# A minibinder against a clostridial ribbon-helix-helix protein

Covering a greasy surface edged with charges poses a chemical problem: a binder must exclude water from the hydrophobic side chains without stranding their polar neighbors. This site, on a ribbon-helix-helix domain-containing protein from Clostridia, mixes leucines, phenylalanines and a methionine with acidic and basic residues.

Target sequence: MLSKENAFKVLTIRKSLNISGEPLSYNVGFGLTESCHQQLLNLSQKNGLNPSELIRMALDCVIFNENYVEMLKSQRKANNVLVHKRTVNLNKTQFNRISELSKTYGIARSEIIRKSIEEFLKKDFLHREG

Starting binder, 79 residues: MSKSKAKFILLYLQILLEGFPVEADEESVKFMKELAKEAYGGNEEKAEEIAKEYAEYAKKNDKDALYELFDRMIKEIEQ

In silico complex, binder last:
Amino acid sequence: MLSKENAFKVLTIRKSLNISGEPLSYNVGFGLTESCHQQLLNLSQKNGLNPSELIRMALDCVIFNENYVEMLKSQRKANNVLVHKRTVNLNKTQFNRISELSKTYGIARSEIIRKSIEEFLKKDFLHREG
Amino acid sequence: MSKSKAKFILLYLQILLEGFPVEADEESVKFMKELAKEAYGGNEEKAEEIAKEYAEYAKKNDKDALYELFDRMIKEIEQ
């Protein structure tokens, strides 16, 4: 079996991290709750990441994993107050994937980004106490 | 790049391994060398060894070997 063949998809870690310098040409806006925004900033600062890097990492962990994609279909309560408006620049692979999910599930791109950040923060990825 | 950022990236890469094949293109191998250099205190020879291991395992899509490789680097950072 050749490593460059994949029964489902080929997605390189390089593109997810933008290591090759692939253009971050797709600017997408989204909103966050106060709590989610503070957690994002705290995690970013604690680990020496800028918030946009962390947002892109959060997206990658959710939008390309079919187990987590199923959770995006859950349209539950009314949105909380999204007091923090932000944008993020995405590469083509990320933008195409969130656009595909948006079309498939009828979920706005901004909601996919927000839910991905929220899910990523819930995983207790680093369980950082200080 | 700091040790804490390098550790965070390595943990993130372990998560991605669960869902996707990995390719060993030139930029990815170079980035892996940078991570290894940070993990091993600037040791260029060790960083080169790790980058070669990454390239081999990535070409074979050997996810278990890649996970173990990232875990070794994380442990080095944590000591």

All structures and effects were computed, and none was confirmed by experiment. Each mutant was made from, and compared with, the working design, meaning the best one up to that point. Mutations always refer to the binder.

## Helix 1 and the adjoining loop

Together, Y12F and L16N in helix 1 and F20L in the loop were predicted to be severely damaging. Binder Y12 had lain against target L17, M57, C61 and F125 and hydrogen-bonded to target D60, which binder L16 also touched. Binder F20 had met target L11 and F64. The mutant could not be placed reliably, so the lost hydroxyl and reduced hydrophobic surface were only possible causes.

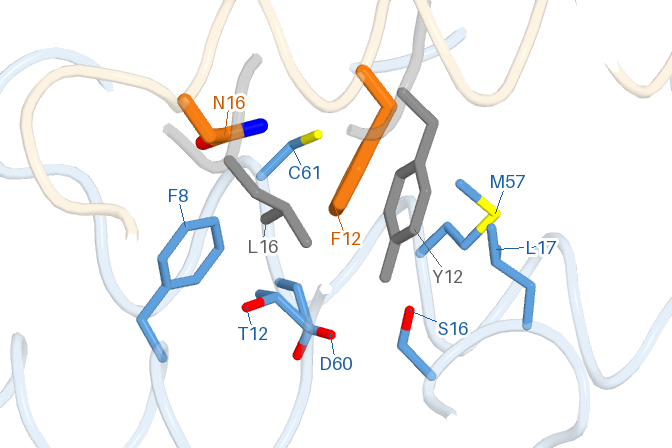
Y12F and L16N near target M57, D60 and C61, with old side chains gray, new ones orange and target residues blue. Dashes in these pictures mark polar contacts in a single prediction; the text follows the consensus of the predictions, so the two can differ.

Predicted binding also fell sharply with K5E, Y12F and P21V, again without a dependable binding mode. In helix 1, binder K5 had rested on target L49 and formed a salt bridge with target E53, whereas binder P21 only grazed the target. The contribution of the Y12 hydroxyl remained unresolved.

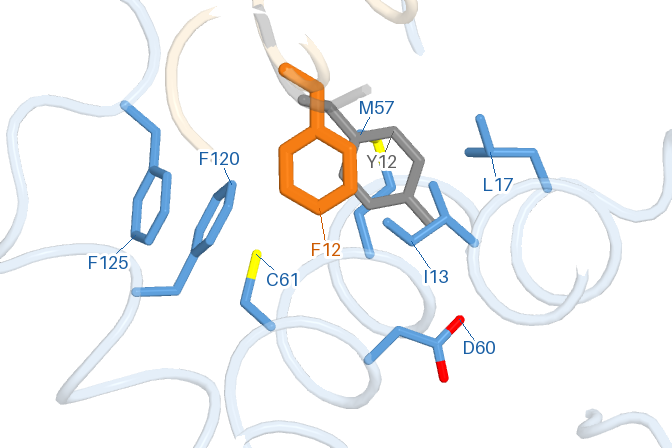
Y12F beside target L17, M57, D60 and C61.

K5E alone greatly reduced predicted binding and left the binder's placement uncertain. Glutamate probably turned the attraction to target E53 into repulsion. This mutation could by itself have accounted for the previous result.

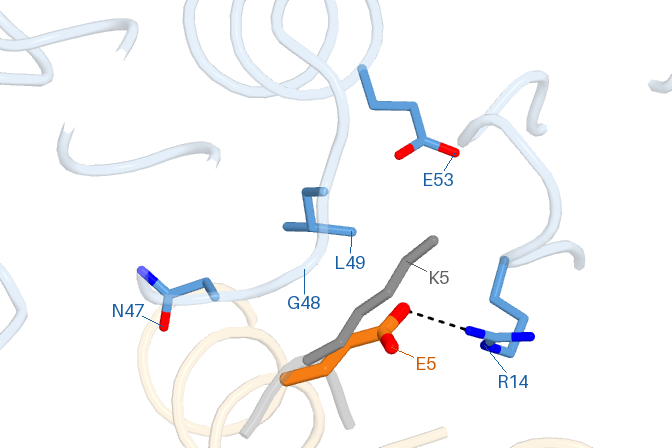
K5E beside target L49 and E53.

The loop mutation E23H was predicted to be tolerated but brought no gain, and was not kept. The glutamate had touched target T12, while histidine found no lasting partner and the binder shifted. That contact appeared dispensable.

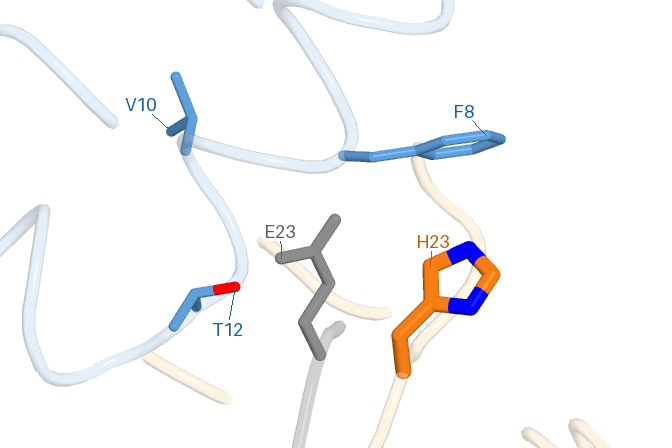
E23H near target V10 and T12.

Combining F8H, F20Y and E23M was predicted to be highly damaging. Binder F8, in helix 1, had nestled among target L43, N47, L49, L54, M57, F120, F125 and L126. Polar histidine would suit this largely hydrophobic pocket poorly, but no trustworthy complex emerged, and the two loop mutations may have contributed.

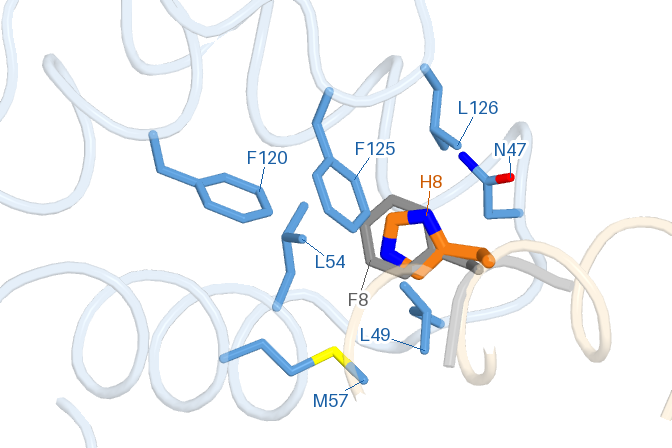
F8H near target L49, M57 and F120, with the mutant overlaid on the earlier design's pose.

With F8L, L11Q and Y12Q, predicted binding dropped steeply. Binder L11 had covered target F125 and L126, adjoining the surface under the two aromatic rings. No reliable arrangement was found, plausibly because one helical face lost both rings and gained two polar amides.

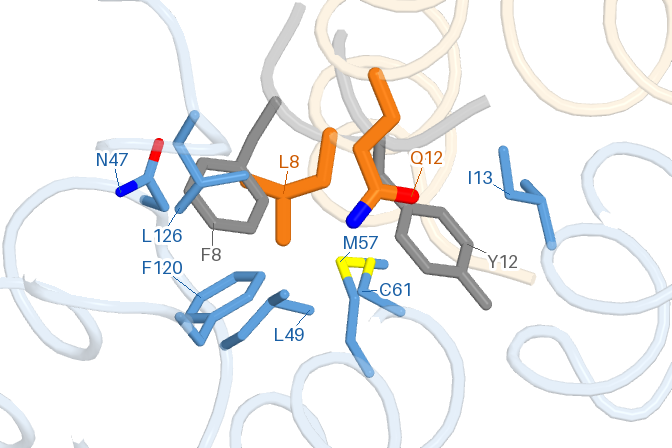
F8L and Y12Q near target L49, M57 and C61.

A large predicted loss followed I9A, D25N and K59E. In helix 1, binder I9 had brushed target L17 and M57, and alanine reached only L17. In the loop, neutral asparagine gave up the salt bridge from binder D25 to target R14. Position 59, in helix 3, had no steady partner before or after. The binder moved and its F8 lost target L43 and F120, suggesting that peripheral changes could unsettle the pocket.

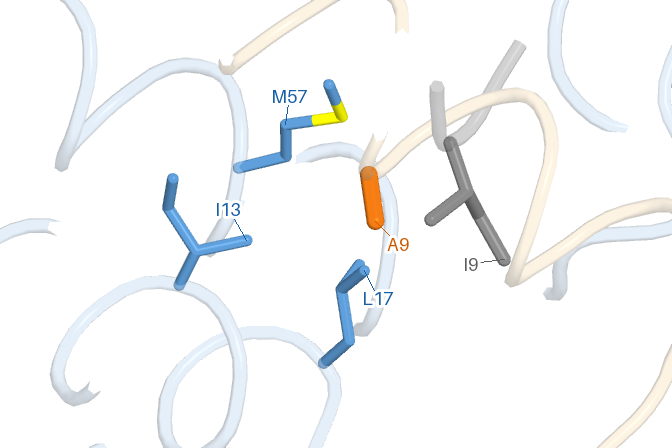
I9A near target I13, L17 and M57.

## The loop between helices 1 and 2

G19N improved predicted binding and entered the working design. Glycine had made no persistent contact, whereas asparagine lightly touched target N65, and binder P21 now met target V10. An amide suits a polar edge, although such modest contacts did not fully explain the gain.

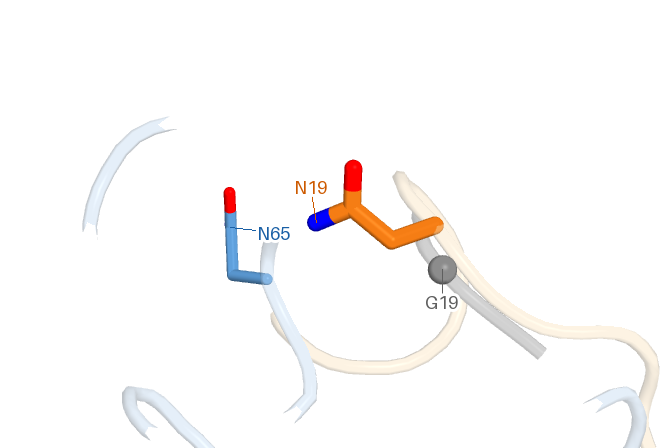
G19N beside target N65.

S4P, F20A and E27A were jointly predicted to be advantageous and were carried forward. In helix 1, proline skimmed target K46 and N47 as serine had. Alanine in the loop gave up the contacts of binder F20 with target K9 and F64, while binder A27, in helix 2, settled against target R14. Binder V22 and I74 gained contacts with target I13 and R128, respectively. No mutation could be credited alone, but the loop's aromatic ring was evidently not essential.

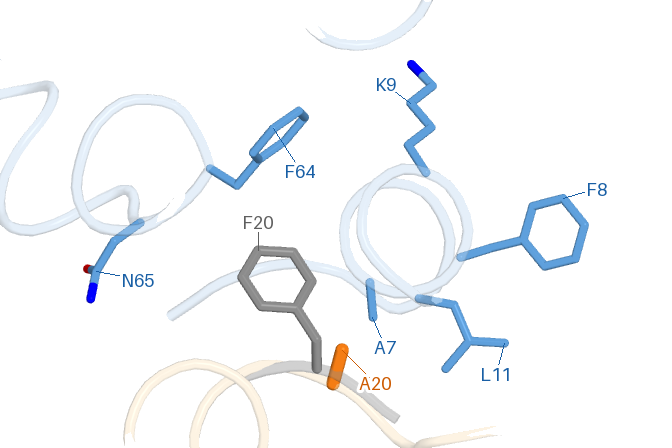
F20A near target K9, L11 and F64.

## The target's hydrophobic pocket and its rim

Predicted binding was strongly reduced by F8A, Y12A and F31R. Of the pocket residues, binder A8 reached only target N47 and L126. Binder A12 kept target M57 but lost the hydrogen bonds to target S16 and D60. In helix 2, binder F31 had covered target L17 and I19; arginine left L17 and hydrogen-bonded to the I19 backbone. That bond apparently could not offset the removal of three rings.

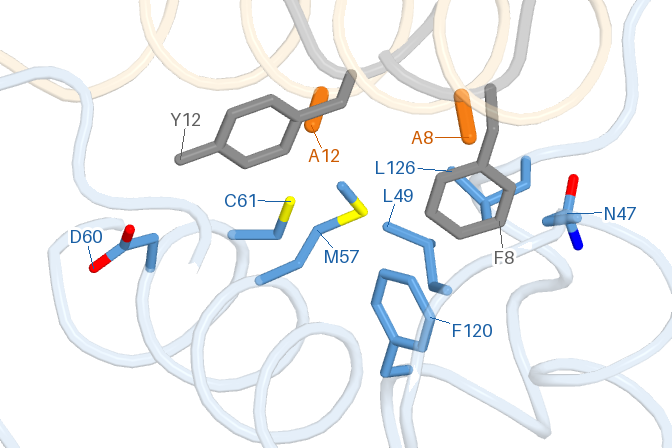
F8A and Y12A near target N47, M57, D60 and L126.

F8Q, L11V and Y54Q were predicted to be very damaging as a set. Binder Q8 hydrogen-bonded to target N47 and touched L49 but abandoned the rest of the pocket. The shorter binder V11 kept target L126 and lost R128, and position 54, in helix 3, lost target I13. The binder shifted, breaking the salt bridge from its K5 to target E53. A polar contact at the rim seemed a poor exchange for hydrophobic burial.

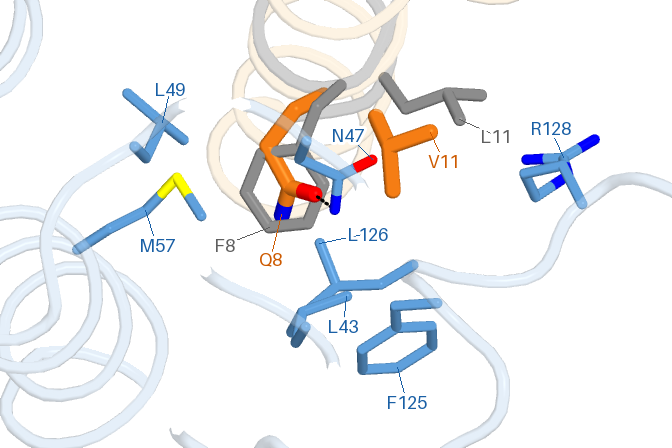
F8Q and L11V near target N47, L49, L126 and R128.

The mutant carrying K5E, K7E and E23Y showed far weaker predicted binding and no well-defined position on the target. Binder K7, in helix 1, had only grazed target R128, and binder E23 had no regular partner at this stage. Reversing the charge opposite target E53 was again the likely cause.

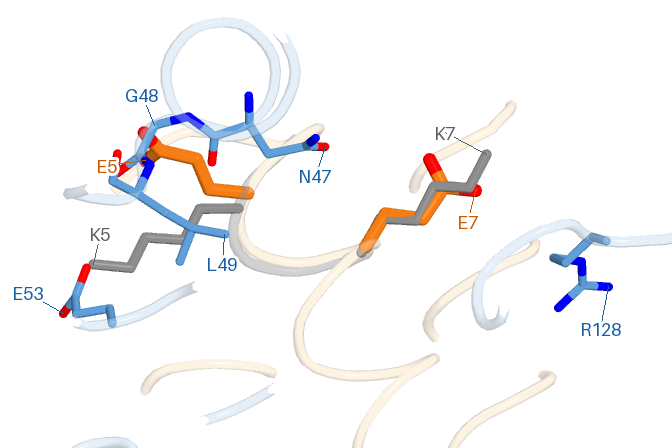
K5E and K7E near target E53 and R128, with the mutant superimposed on the earlier design's pose.

F8I, I15E and A20G reduced predicted binding. Isoleucine at position 8 retained only target N47 and L49. Further along helix 1, binder I15 had touched target C61, F125 and L126; glutamate kept F125 and formed a salt bridge with target K123. Position 20 remained free of steady contacts. The new ion pair may have softened the loss, but an aliphatic side chain did not reproduce the ring's reach.

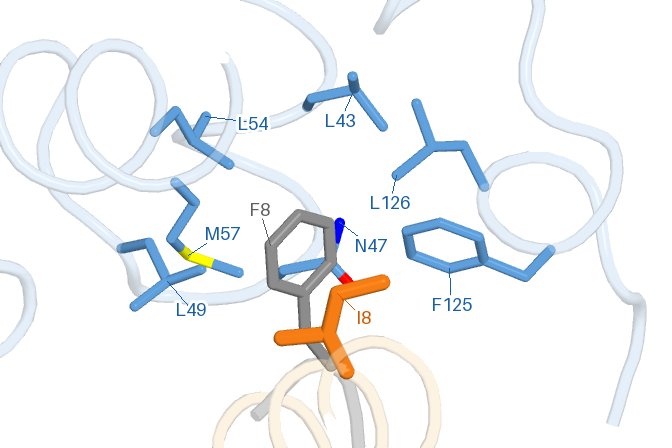
F8I near target N47, L49, L54 and M57.

Three valines, K5V, F8V and I9V, were predicted to be severely damaging. Binder V5 lost the salt bridge to target E53 and a backbone hydrogen bond to target N47. Binder V8 no longer reached target L43, L54 or F120, binder V9 merely brushed target L17, and the whole binder moved. Valine was probably too short here, and its branching also favors helices poorly.

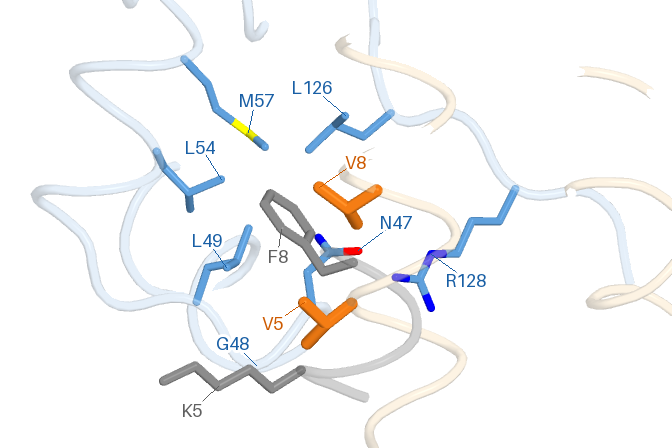
F8V and K5V near target N47, L49 and M57.

## Helix 2 and the end of helix 1

Predicted binding declined with D25F, A27P and F31L. Binder D25 and A27 had both engaged target R14, but their replacements only skimmed target I19. Leucine at position 31 held target L17 and lost I19, and the binder shifted. As with D25N, removing the acid opposite R14 accompanied a loss, though neither mutant isolated it.

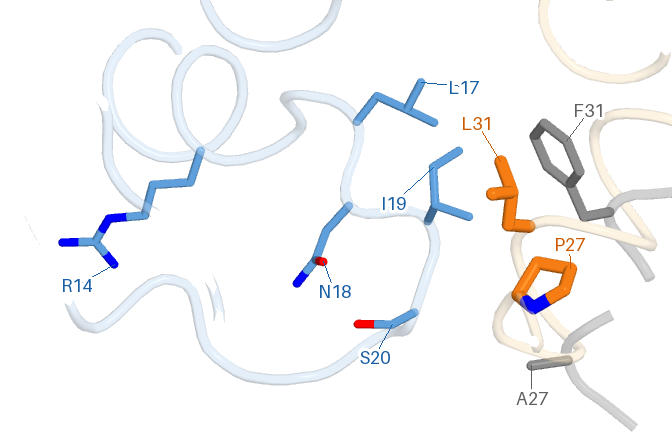
F31L and A27P near target R14, L17 and I19.

I15F, E18P and P21L improved predicted binding, and this mutant became the working design. Binder F15 preserved the contacts with target C61, F125 and L126 and added Y68, consistent with room for a larger ring. Loop position 18 stayed clear of the target. Binder L21 lay against target T12 and made a backbone hydrogen bond with target L11, plausibly because leucine has the amide hydrogen that proline lacks. Either new interaction could have contributed.

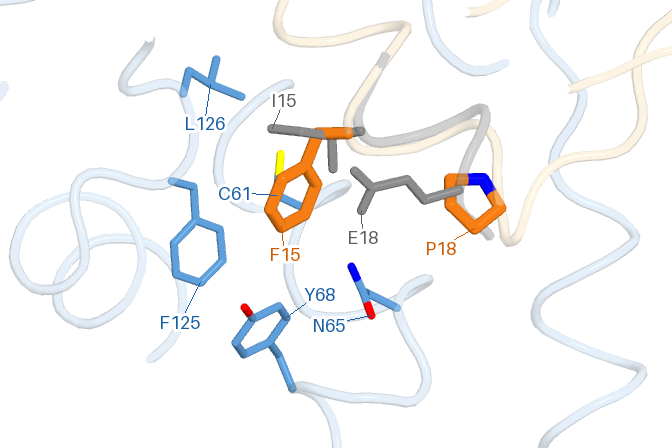
I15F and E18P near target C61, Y68, F125 and L126.

L11M, Y12Q and F15Y sharply reduced predicted binding, and no credible complex was obtained. Binder L11 had touched target L126 and R128, while binder F15 sat on a mostly hydrophobic surface. Glutamine could not be expected to match the tyrosine's coverage of target L17, M57 and C61, but the three effects were inseparable.

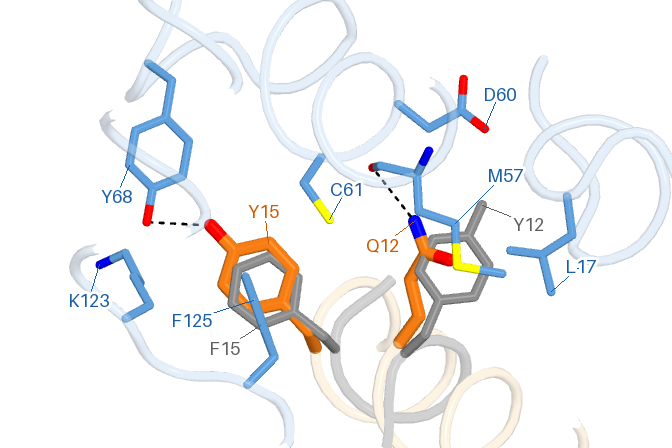
Y12Q and F15Y near target M57, D60, C61 and Y68.

## Helix 4 and the polar edges

D71M, in helix 4, left predicted binding essentially unchanged and was not adopted. The aspartate's salt bridge to target R128 disappeared, as did the contacts of binder I74 and E78 with that arginine, while binder I9 gained target L17. These probably exposed ion pairs seemed to add little.

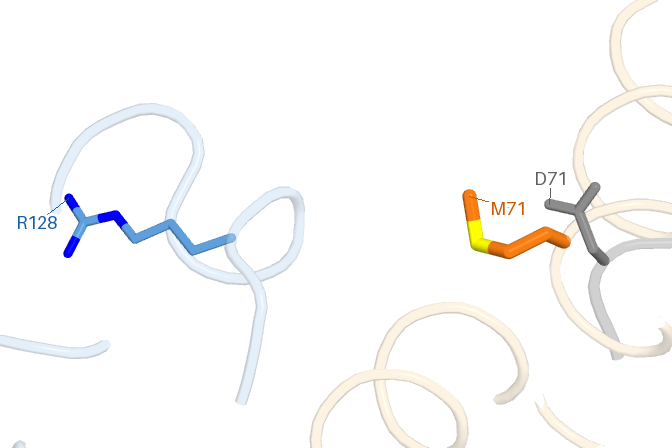
D71M beside target R128.

L16Y, N19H and D71N were predicted to be strongly damaging in combination. Binder L16 had touched target D60 and C61; tyrosine lost C61, reached target I13 and F64, and hydrogen-bonded to the D60 backbone. Binder H19 only grazed the target, and binder N71 exchanged the salt bridge to target R128 for a hydrogen bond. Binder L21 lost its hold on target L11 and T12, so the bulky tyrosine may have displaced the loop.

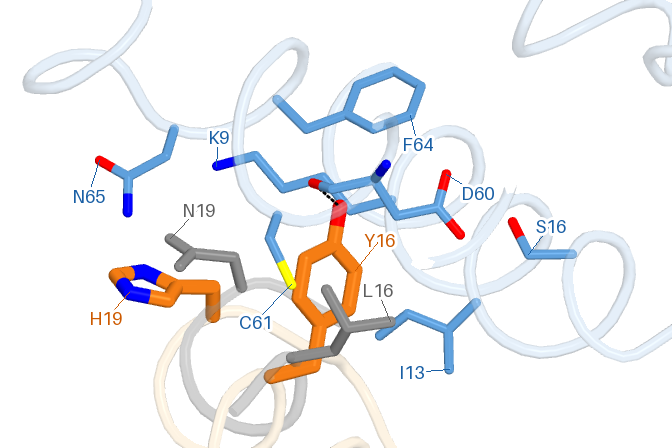
L16Y and N19H near target I13, D60, F64 and N65.

## What the target wants from a binder

The best design carried S4P, I15F, E18P, G19N, F20A, P21L and E27A. Its interface was modelled with confidence, and its predicted binding was greatly improved over the start.

Final sequence: MSKPKAKFILLYLQFLLPNALVEADEASVKFMKELAKEAYGGNEEKAEEIAKEYAEYAKKNDKDALYELFDRMIKEIEQ

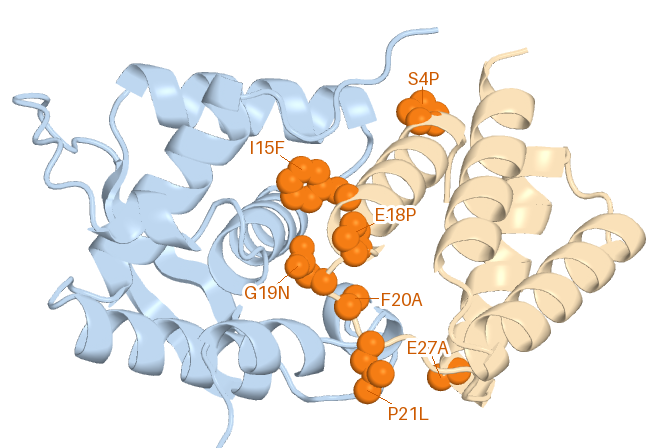
The final complex, with the target pale blue, the binder pale orange and side chains differing from the start as orange spheres.

The predictions favor an interface carried by one face of helix 1. Binder F8 fills the pocket around target L49, L54, M57 and F120, Y12 combines hydrophobic cover with a hydrogen bond to target D60, and F15 reaches target Y68 and F125. Leucines at binder positions 11 and 16 flank these rings, and binder F31 covers target L17 and I19. Most of these preferences rest on combined mutations.

At the edges, the predictions favor lysine at binder position 5 opposite target E53 and asparagine at position 19 near target N65, both supported by single mutations. More tentatively, they favor an acid at position 25 facing target R14 and a free backbone amide at position 21. Positions 23 and 71 appear more permissive. They disfavor an acid at position 5, small, aliphatic or polar replacements for F8, loss of tyrosine at position 12 and, possibly, extra bulk at position 16.